Student: The target is a DivIVA domain-containing protein from Micromonosporaceae: MSRDFVVVLRGYNRAEVDQVVALAEEALASGNSVSQAAARTAISEAGFSVALRGYDRGEVDQELARLLEKLG

The starting antibody Fv, numbered sequentially along each chain, is: VH: QVQLVESGGGVVRPGRSLRLSCAASGFTFSDQFMNWVRQAPGKGLEWVAYIEDDGDHKYYRDSVKGRFTISRDDSKNTLYLQMNSLRTEDTAVYYCARDEYRESPDIITFLIMDVWGLGTTVTVSS VL: DIVMTQSPLSLSVTPGEPASISCRSSQSLVDDDGFSILDWYLQKPGHSPQLLIYLASNRYSGVPDRFSGSGSGTEYTLKISRVEAEDVGVYYCMQAGIIPLTFGQGTKLEIK

Modelled complex:
Amino acid sequence: MSRDFVVVLRGYNRAEVDQVVALAEEALASGNSVSQAAARTAISEAGFSVALRGYDRGEVDQELARLLEKLG
Amino acid sequence: QVQLVESGGGVVRPGRSLRLSCAASGFTFSDQFMNWVRQAPGKGLEWVAYIEDDGDHKYYRDSVKGRFTISRDDSKNTLYLQMNSLRTEDTAVYYCARDEYRESPDIITFLIMDVWGLGTTVTVSS
Amino acid sequence: DIVMTQSPLSLSVTPGEPASISCRSSQSLVDDDGFSILDWYLQKPGHSPQLLIYLASNRYSGVPDRFSGSGSGTEYTLKISRVEAEDVGVYYCMQAGIIPLTFGQGTKLEIK
Repeated sequence: MSRDFVVVLRGYNRAEVDQVVALAEEALASGNSVSQAAARTAISEAGFSVALRGYDRGEVDQELARLLEKLG
Repeated sequence: QVQLVESGGGVVRPGRSLRLSCAASGFTFSDQFMNWVRQAPGKGLEWVAYIEDDGDHKYYRDSVKGRFTISRDDSKNTLYLQMNSLRTEDTAVYYCARDEYRESPDIITFLIMDVWGLGTTVTVSS
Repeated sequence: DIVMTQSPLSLSVTPGEPASISCRSSQSLVDDDGFSILDWYLQKPGHSPQLLIYLASNRYSGVPDRFSGSGSGTEYTLKISRVEAEDVGVYYCMQAGIIPLTFGQGTKLEIK
């Protein structure tokens, strides 16, 4: 189940964020060390385009930081 | 009446600086995102920068990043563009434009540049 | 950056006749909610730009109903059903969906 981010004017591209979050959540659920390393890299290198309507950047940044901590 | 008036343009040599101002009236300036758009002589429109209503989130076209700074003073209803290290290719009429919140027929909010200023001319020449 | 390409770049129209201007984008302008984030502007000679159409097909307040917009995906059209003398100027499409905002090159409309 994906997290519900607030949609705002000039936020992060929703599809791009969803892909990174899904990768991280799958890696955590599996416990696979290769998947978790890939997820950490995806979050660290993430550069989301800014869309007319997109996810609140603060909420996304906060959630990605939380996921990174869980990935160790 | 909703109005935007730019000022601060002029003729300068390359490498110099100018500060443009855009005075807003007739609407709640602090609620609006604001843009700078420029137009070189005989050329089309080119978006330069915008600033969100919070004054903190700012975005620039690549060719001006590091040289131009957009800012706002909500107490004075004024938008600014500080232009440093000017180049001949920065020669243009500079317009400010407000991003007005608009609801679609399906009650979804969008931004439209509905009101533009008259423009102020910047000429960068040797 | 999304590249916006207009055609034609210039057209000359007899008053009372229709006009059609095309705009193509280098990628889809349809957002996650199904809206085409494409706006049309007119810049009359000696004036600043004015908004005509937003979200591909919605006329801005005060814009005559002879102006209409259509299209989706990567191809958009502005139509003027009966061109009038006051319609002279340069027409621009602009994508507003992704930063940086980008304009087409402009289409100059003249009266023949």

What does the site look like?

Tutor: It combines arginines with hydrophobic residues. Light-chain D31, D32 and D33 form an acidic patch facing target R14 and R53, while heavy-chain E52 pairs with target R57. Heavy-chain F33 and Y50 lie against target R10, CDR-H3 covers target L9 and L52, and CDR-L3 bonds backbone to backbone with target V50 and L52. All structures and binding effects here are computed and would need confirming by experiment.

Student: What do heavy-chain I108W and light-chain D31Y do?

Tutor: They are predicted to diminish binding, so the start remains our reference. Both original residues meet target R53, the aspartate through a salt bridge. Lost charge and added bulk may matter, but the variant has no reliable pose.

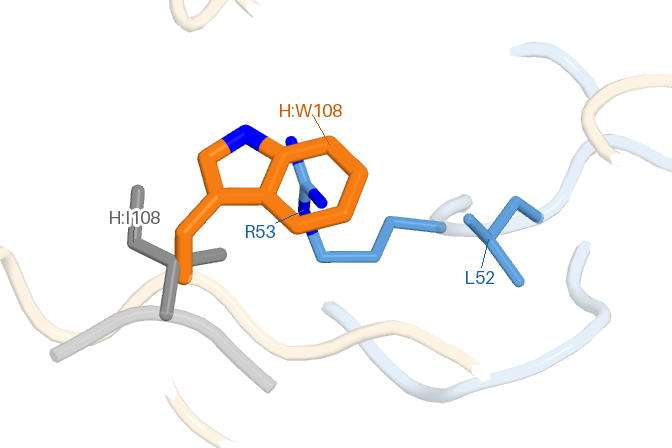
Heavy-chain I108W, overlaid on the reference pose, with the old side chain gray, the new one orange and target L52 and R53 blue. These views use one predicted model apiece and draw its polar contacts as dashes; the text follows the consensus of the predictions, so the two can differ.

Student: And heavy-chain I108E and F110Y with light-chain I37Y?

Tutor: Predicted binding is reduced. The isoleucines touch target R53 and L52 respectively, while the phenylalanine only grazes the site. All replacements add polarity, but their placement is too uncertain to show a cause.

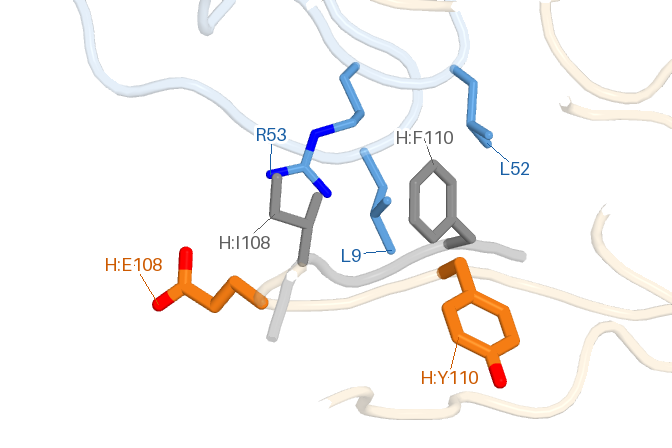
Heavy-chain F110Y and I108E with target L9, L52 and R53.

Student: What about light-chain G97F?

Tutor: It is predicted to boost binding and becomes the reference. Backbone hydrogen bonds to target R10 and L52 persist, and the ring now rests against target A51, probably covering surface that glycine leaves exposed.

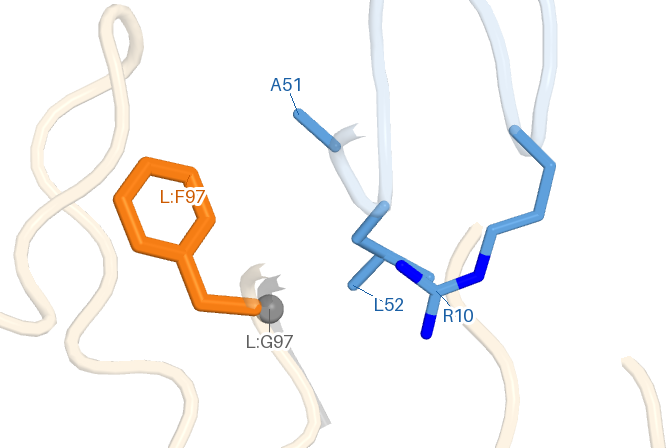
Light-chain G97F with target R10, A51 and L52.

Student: Then light-chain F97Y and I99E?

Tutor: Predicted binding is improved, and both carry forward. Tyrosine keeps target A51 and L52, and glutamate keeps target V50, but both positions lose contact with target R10. Extra negative charge might suit this basic site, though the contacts don't explain the gain.

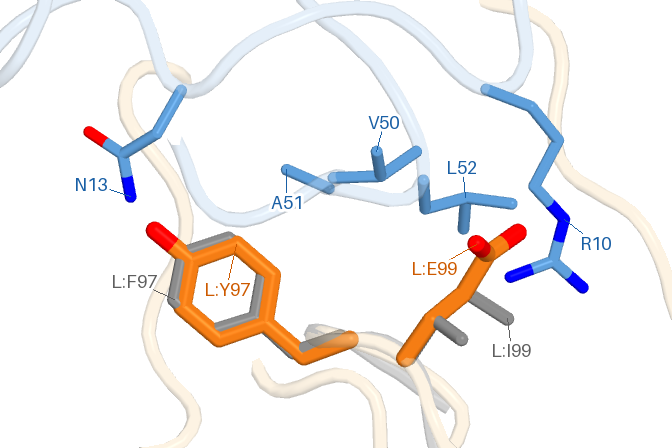
Light-chain F97Y and I99E with target R10, N13, V50, A51 and L52.

Student: How does light-chain Y97R fare?

Tutor: This mutation is expected to reduce affinity, so tyrosine stays. Arginine preserves the backbone bond to target L52 but gives up the ring's contact with target A51, a possible cost in this background.

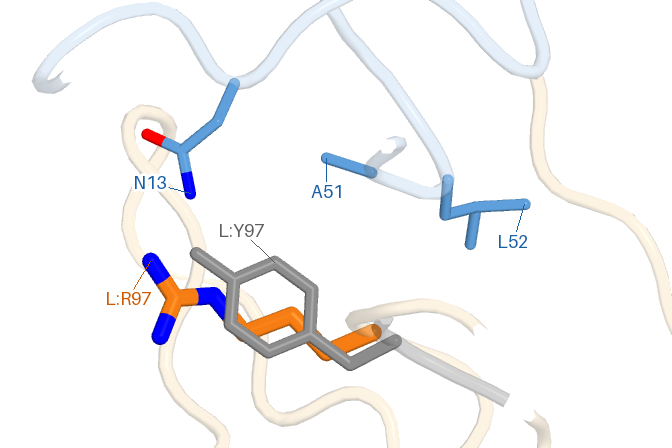
Light-chain Y97R with target N13, A51 and L52.

Student: And light-chain D32S?

Tutor: Predicted binding is reduced. Serine still touches target R14 but, being neutral, cannot form aspartate's salt bridge. That loss apparently outweighs a new contact between light-chain I98 and target S49.

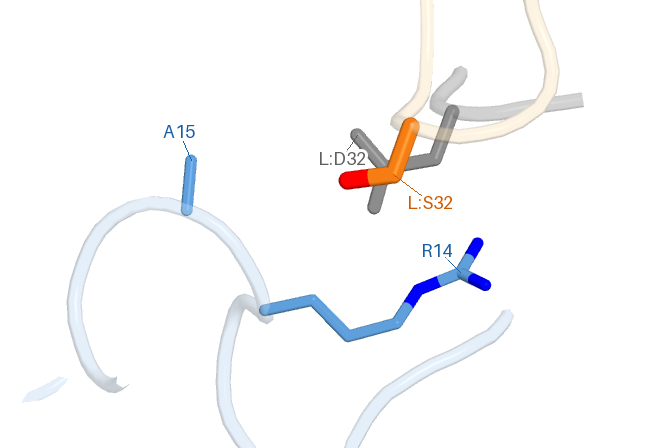
Light-chain D32S with target R14 and A15.

Student: What happens with heavy-chain T109P plus light-chain F35D and E99L?

Tutor: Together they are expected to enhance affinity, giving a new reference. Where threonine only skims the target, proline sits against L9 and its backbone bonds to R53. Aspartate replaces a ring with no stable contact and forms a salt bridge to target R53, as light-chain D31 again does. Leucine restores contact with target R10, plausibly along its hydrocarbon stem. Heavy-chain F110 loses contact with target L52. No single mutation can take the credit.

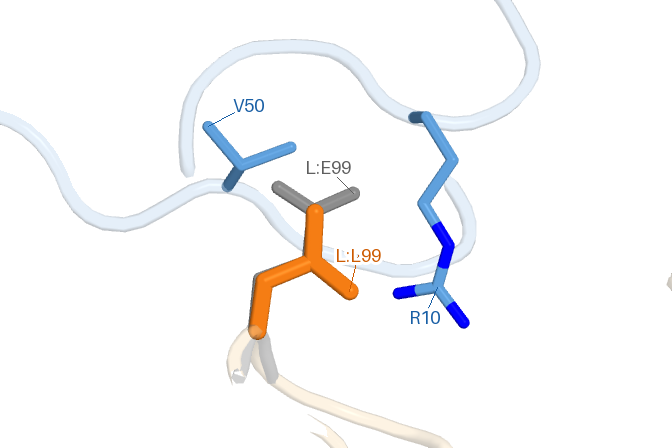
Light-chain E99L with target R10 and V50.

Student: And light-chain D31T with L99V?

Tutor: Predicted binding is greatly reduced, and the pose changes. Position 31 trades its salt bridge with target R53 for a hydrogen bond to target R10. Position 99 leaves target R10 and V50 for V7. Either original residue may help hold the reference orientation.

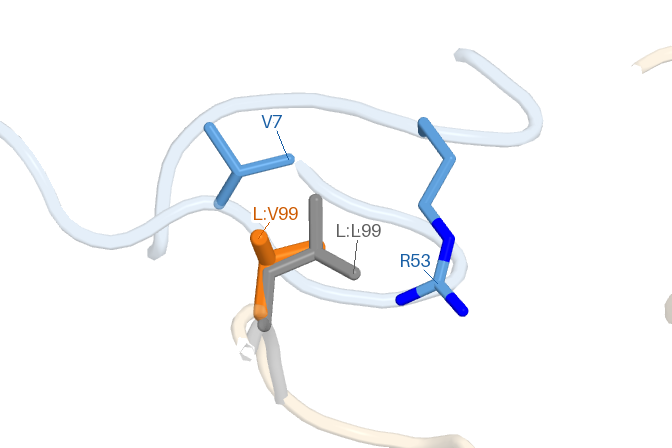
Light-chain L99V with target V7 and R53, the old binder overlaid on the new pose.

Student: What does light-chain A96S do?

Tutor: Predicted binding is essentially unchanged, so alanine stays. Serine keeps the backbone bond to target R10 and adds one through its hydroxyl, which may merely repay the cost of shedding water.

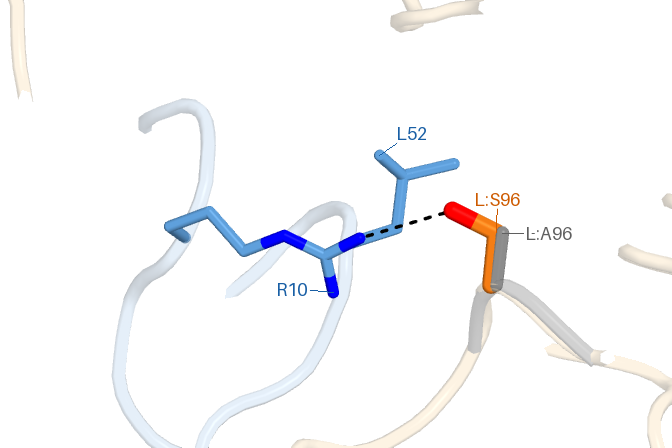
Light-chain A96S with target R10 and L52.

Student: And heavy-chain I108T?

Tutor: It leaves predicted binding about the same, and isoleucine is retained. Threonine still touches target R53 and gains a backbone bond to it. Perhaps offsetting this, heavy-chain P109 loses target L9, and light-chain D33 fits less closely against target R53.

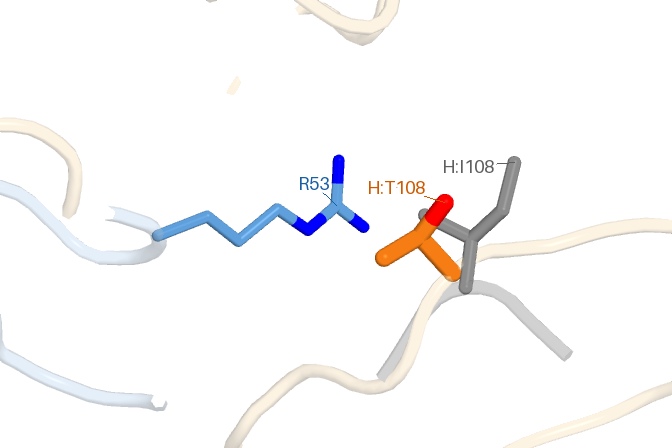
Heavy-chain I108T with target R53.

Student: How about heavy-chain I108L with light-chain D33S?

Tutor: The pair is predicted to diminish binding. Leucine exchanges close packing against target R53 for a backbone bond, serine loses the salt bridges to target R14 and R53, and light-chain D35 sits less snugly on that R53. Lost charge is a plausible cause, though not isolated.

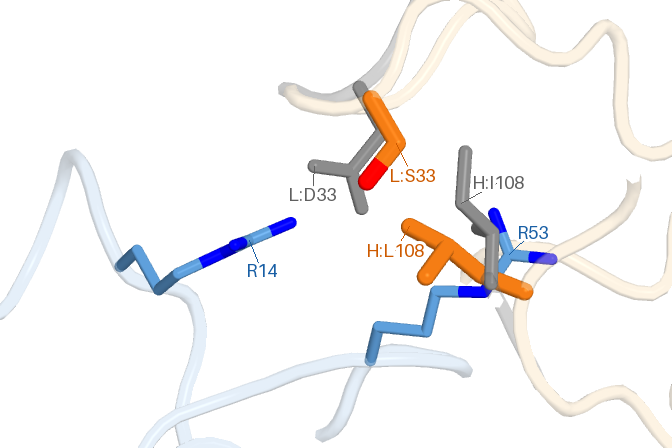
Light-chain D33S and heavy-chain I108L with target R14 and R53.

Student: And heavy-chain Y101K with light-chain Y97R?

Tutor: Predicted binding is improved, making this the reference. Lysine touches target L9 as tyrosine does, while arginine keeps the backbone bonds to target R10 and L52 but loses A51. These contacts don't explain the gain. Since light-chain Y97R alone is unfavorable in the earlier background, the lysine or the intervening mutations may make the difference.

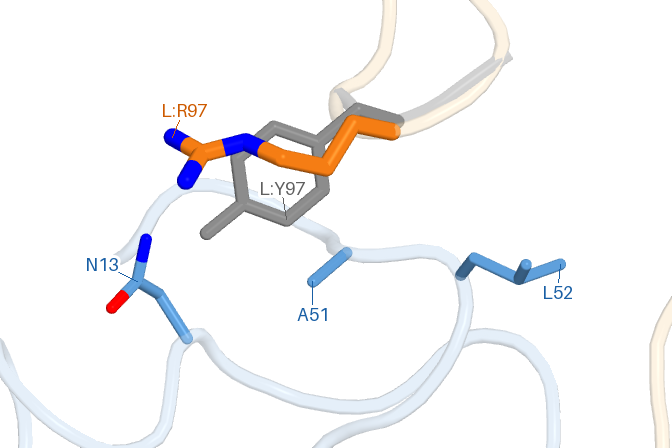
Light-chain Y97R with target N13, A51 and L52.

Student: What about heavy-chain P109Y and light-chain I98T?

Tutor: They are expected to reduce affinity sharply. In the reference, proline meets target L9 and R53, and isoleucine meets target S49 and A51. Loop rigidity or hydrophobic contact may be lost, but no dependable pose emerges to check against.

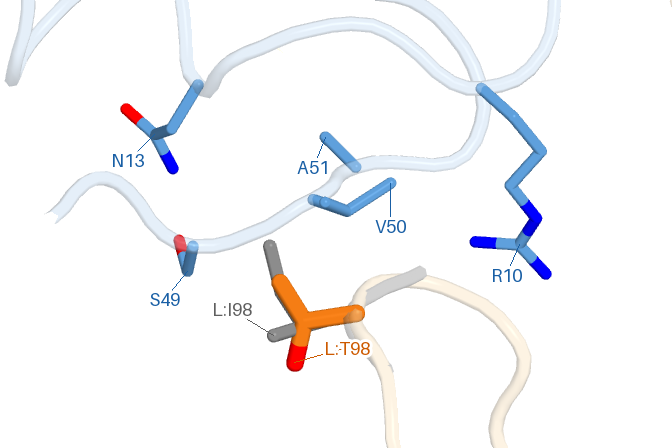
Light-chain I98T with target R10, N13, S49, V50 and A51.

Student: And light-chain D31Y with R97M?

Tutor: Predicted binding is greatly reduced. Methionine retains the backbone bonds. Tyrosine lies against target L52 and R53 and bonds to their backbone, but the salt bridge from position 31 disappears, as do those from light-chain D32 and D33 to target R14. The new contacts seem a poor substitute for charge pairing.

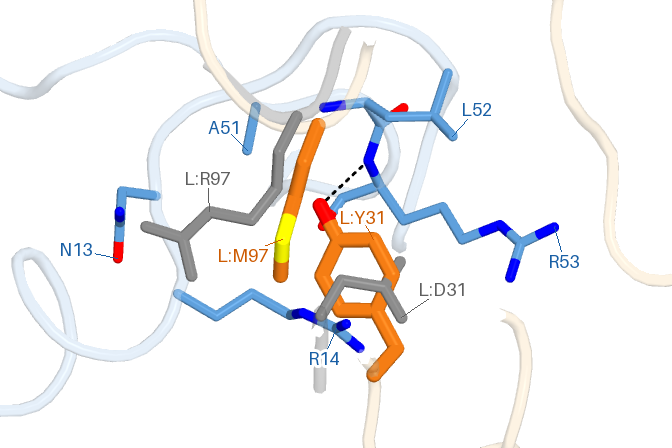
Light-chain R97M and D31Y with target N13, R14, A51, L52 and R53.

Student: How do light-chain D33T and R97L fare?

Tutor: They are predicted to diminish binding substantially. Leucine keeps the backbone bonds, while threonine touches and hydrogen-bonds to target R53 in place of salt bridges to target R14 and R53. Heavy-chain I108 also loses its backbone bond to target R53. Charge again looks important, though either mutation could contribute.

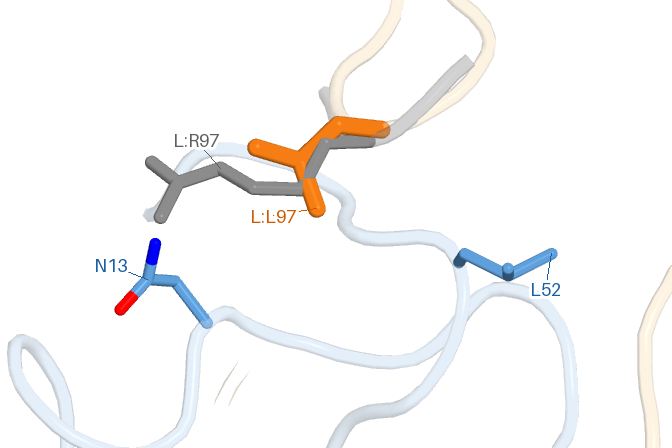
Light-chain R97L with target N13 and L52.

Student: And light-chain D31E with I98M?

Tutor: This variant is expected to reduce affinity greatly. The longer acid pairs with target R14 instead of R53, and methionine keeps target S49 but loses A51. Preserving charge appears insufficient when side-chain reach and shape change.

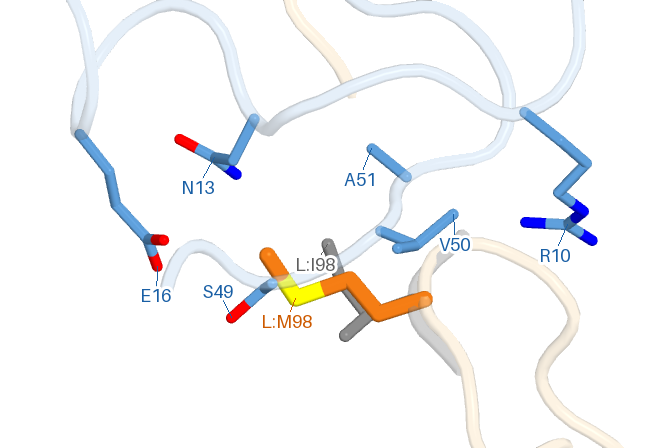
Light-chain I98M with target R10, N13, E16, S49, V50 and A51.

Student: Which variant ranks highest overall?

Tutor: The one carrying heavy-chain Y101K and T109P with light-chain F35D, G97R and I99L. Its predicted binding is greatly improved over the start, and its interface is modelled confidently: VH: QVQLVESGGGVVRPGRSLRLSCAASGFTFSDQFMNWVRQAPGKGLEWVAYIEDDGDHKYYRDSVKGRFTISRDDSKNTLYLQMNSLRTEDTAVYYCARDEKRESPDIIPFLIMDVWGLGTTVTVSS VL: DIVMTQSPLSLSVTPGEPASISCRSSQSLVDDDGDSILDWYLQKPGHSPQLLIYLASNRYSGVPDRFSGSGSGTEYTLKISRVEAEDVGVYYCMQARILPLTFGQGTKLEIK

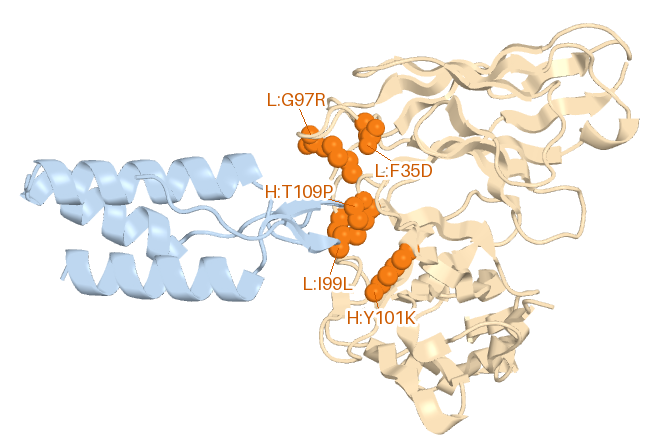
The final complex, with the target pale blue, the binder pale orange and side chains differing from the start as orange spheres.

Student: So what does this target want from a binder?

Tutor: The predictions favor aspartates at light-chain 31, 32, 33 and 35, facing target R14 and R53, although only position 32 is varied alone. They favor hydrophobic light-chain I98 and L99 along target S49 to A51, with the CDR-L3 backbone bonds intact. At light-chain 97, a ring or arginine can serve, depending on context.

The favored heavy chain places P109, K101 and L111 against target L9, with isoleucine or threonine at 108 beside target R53. Its aromatic residues around target R10 and R57, and its E52 salt bridge, persist but are untested.

The changes to avoid are neutralizing the acidic patch, and combinations that lengthen light-chain D31, replace light-chain I98, or put tryptophan or glutamate at heavy-chain 108.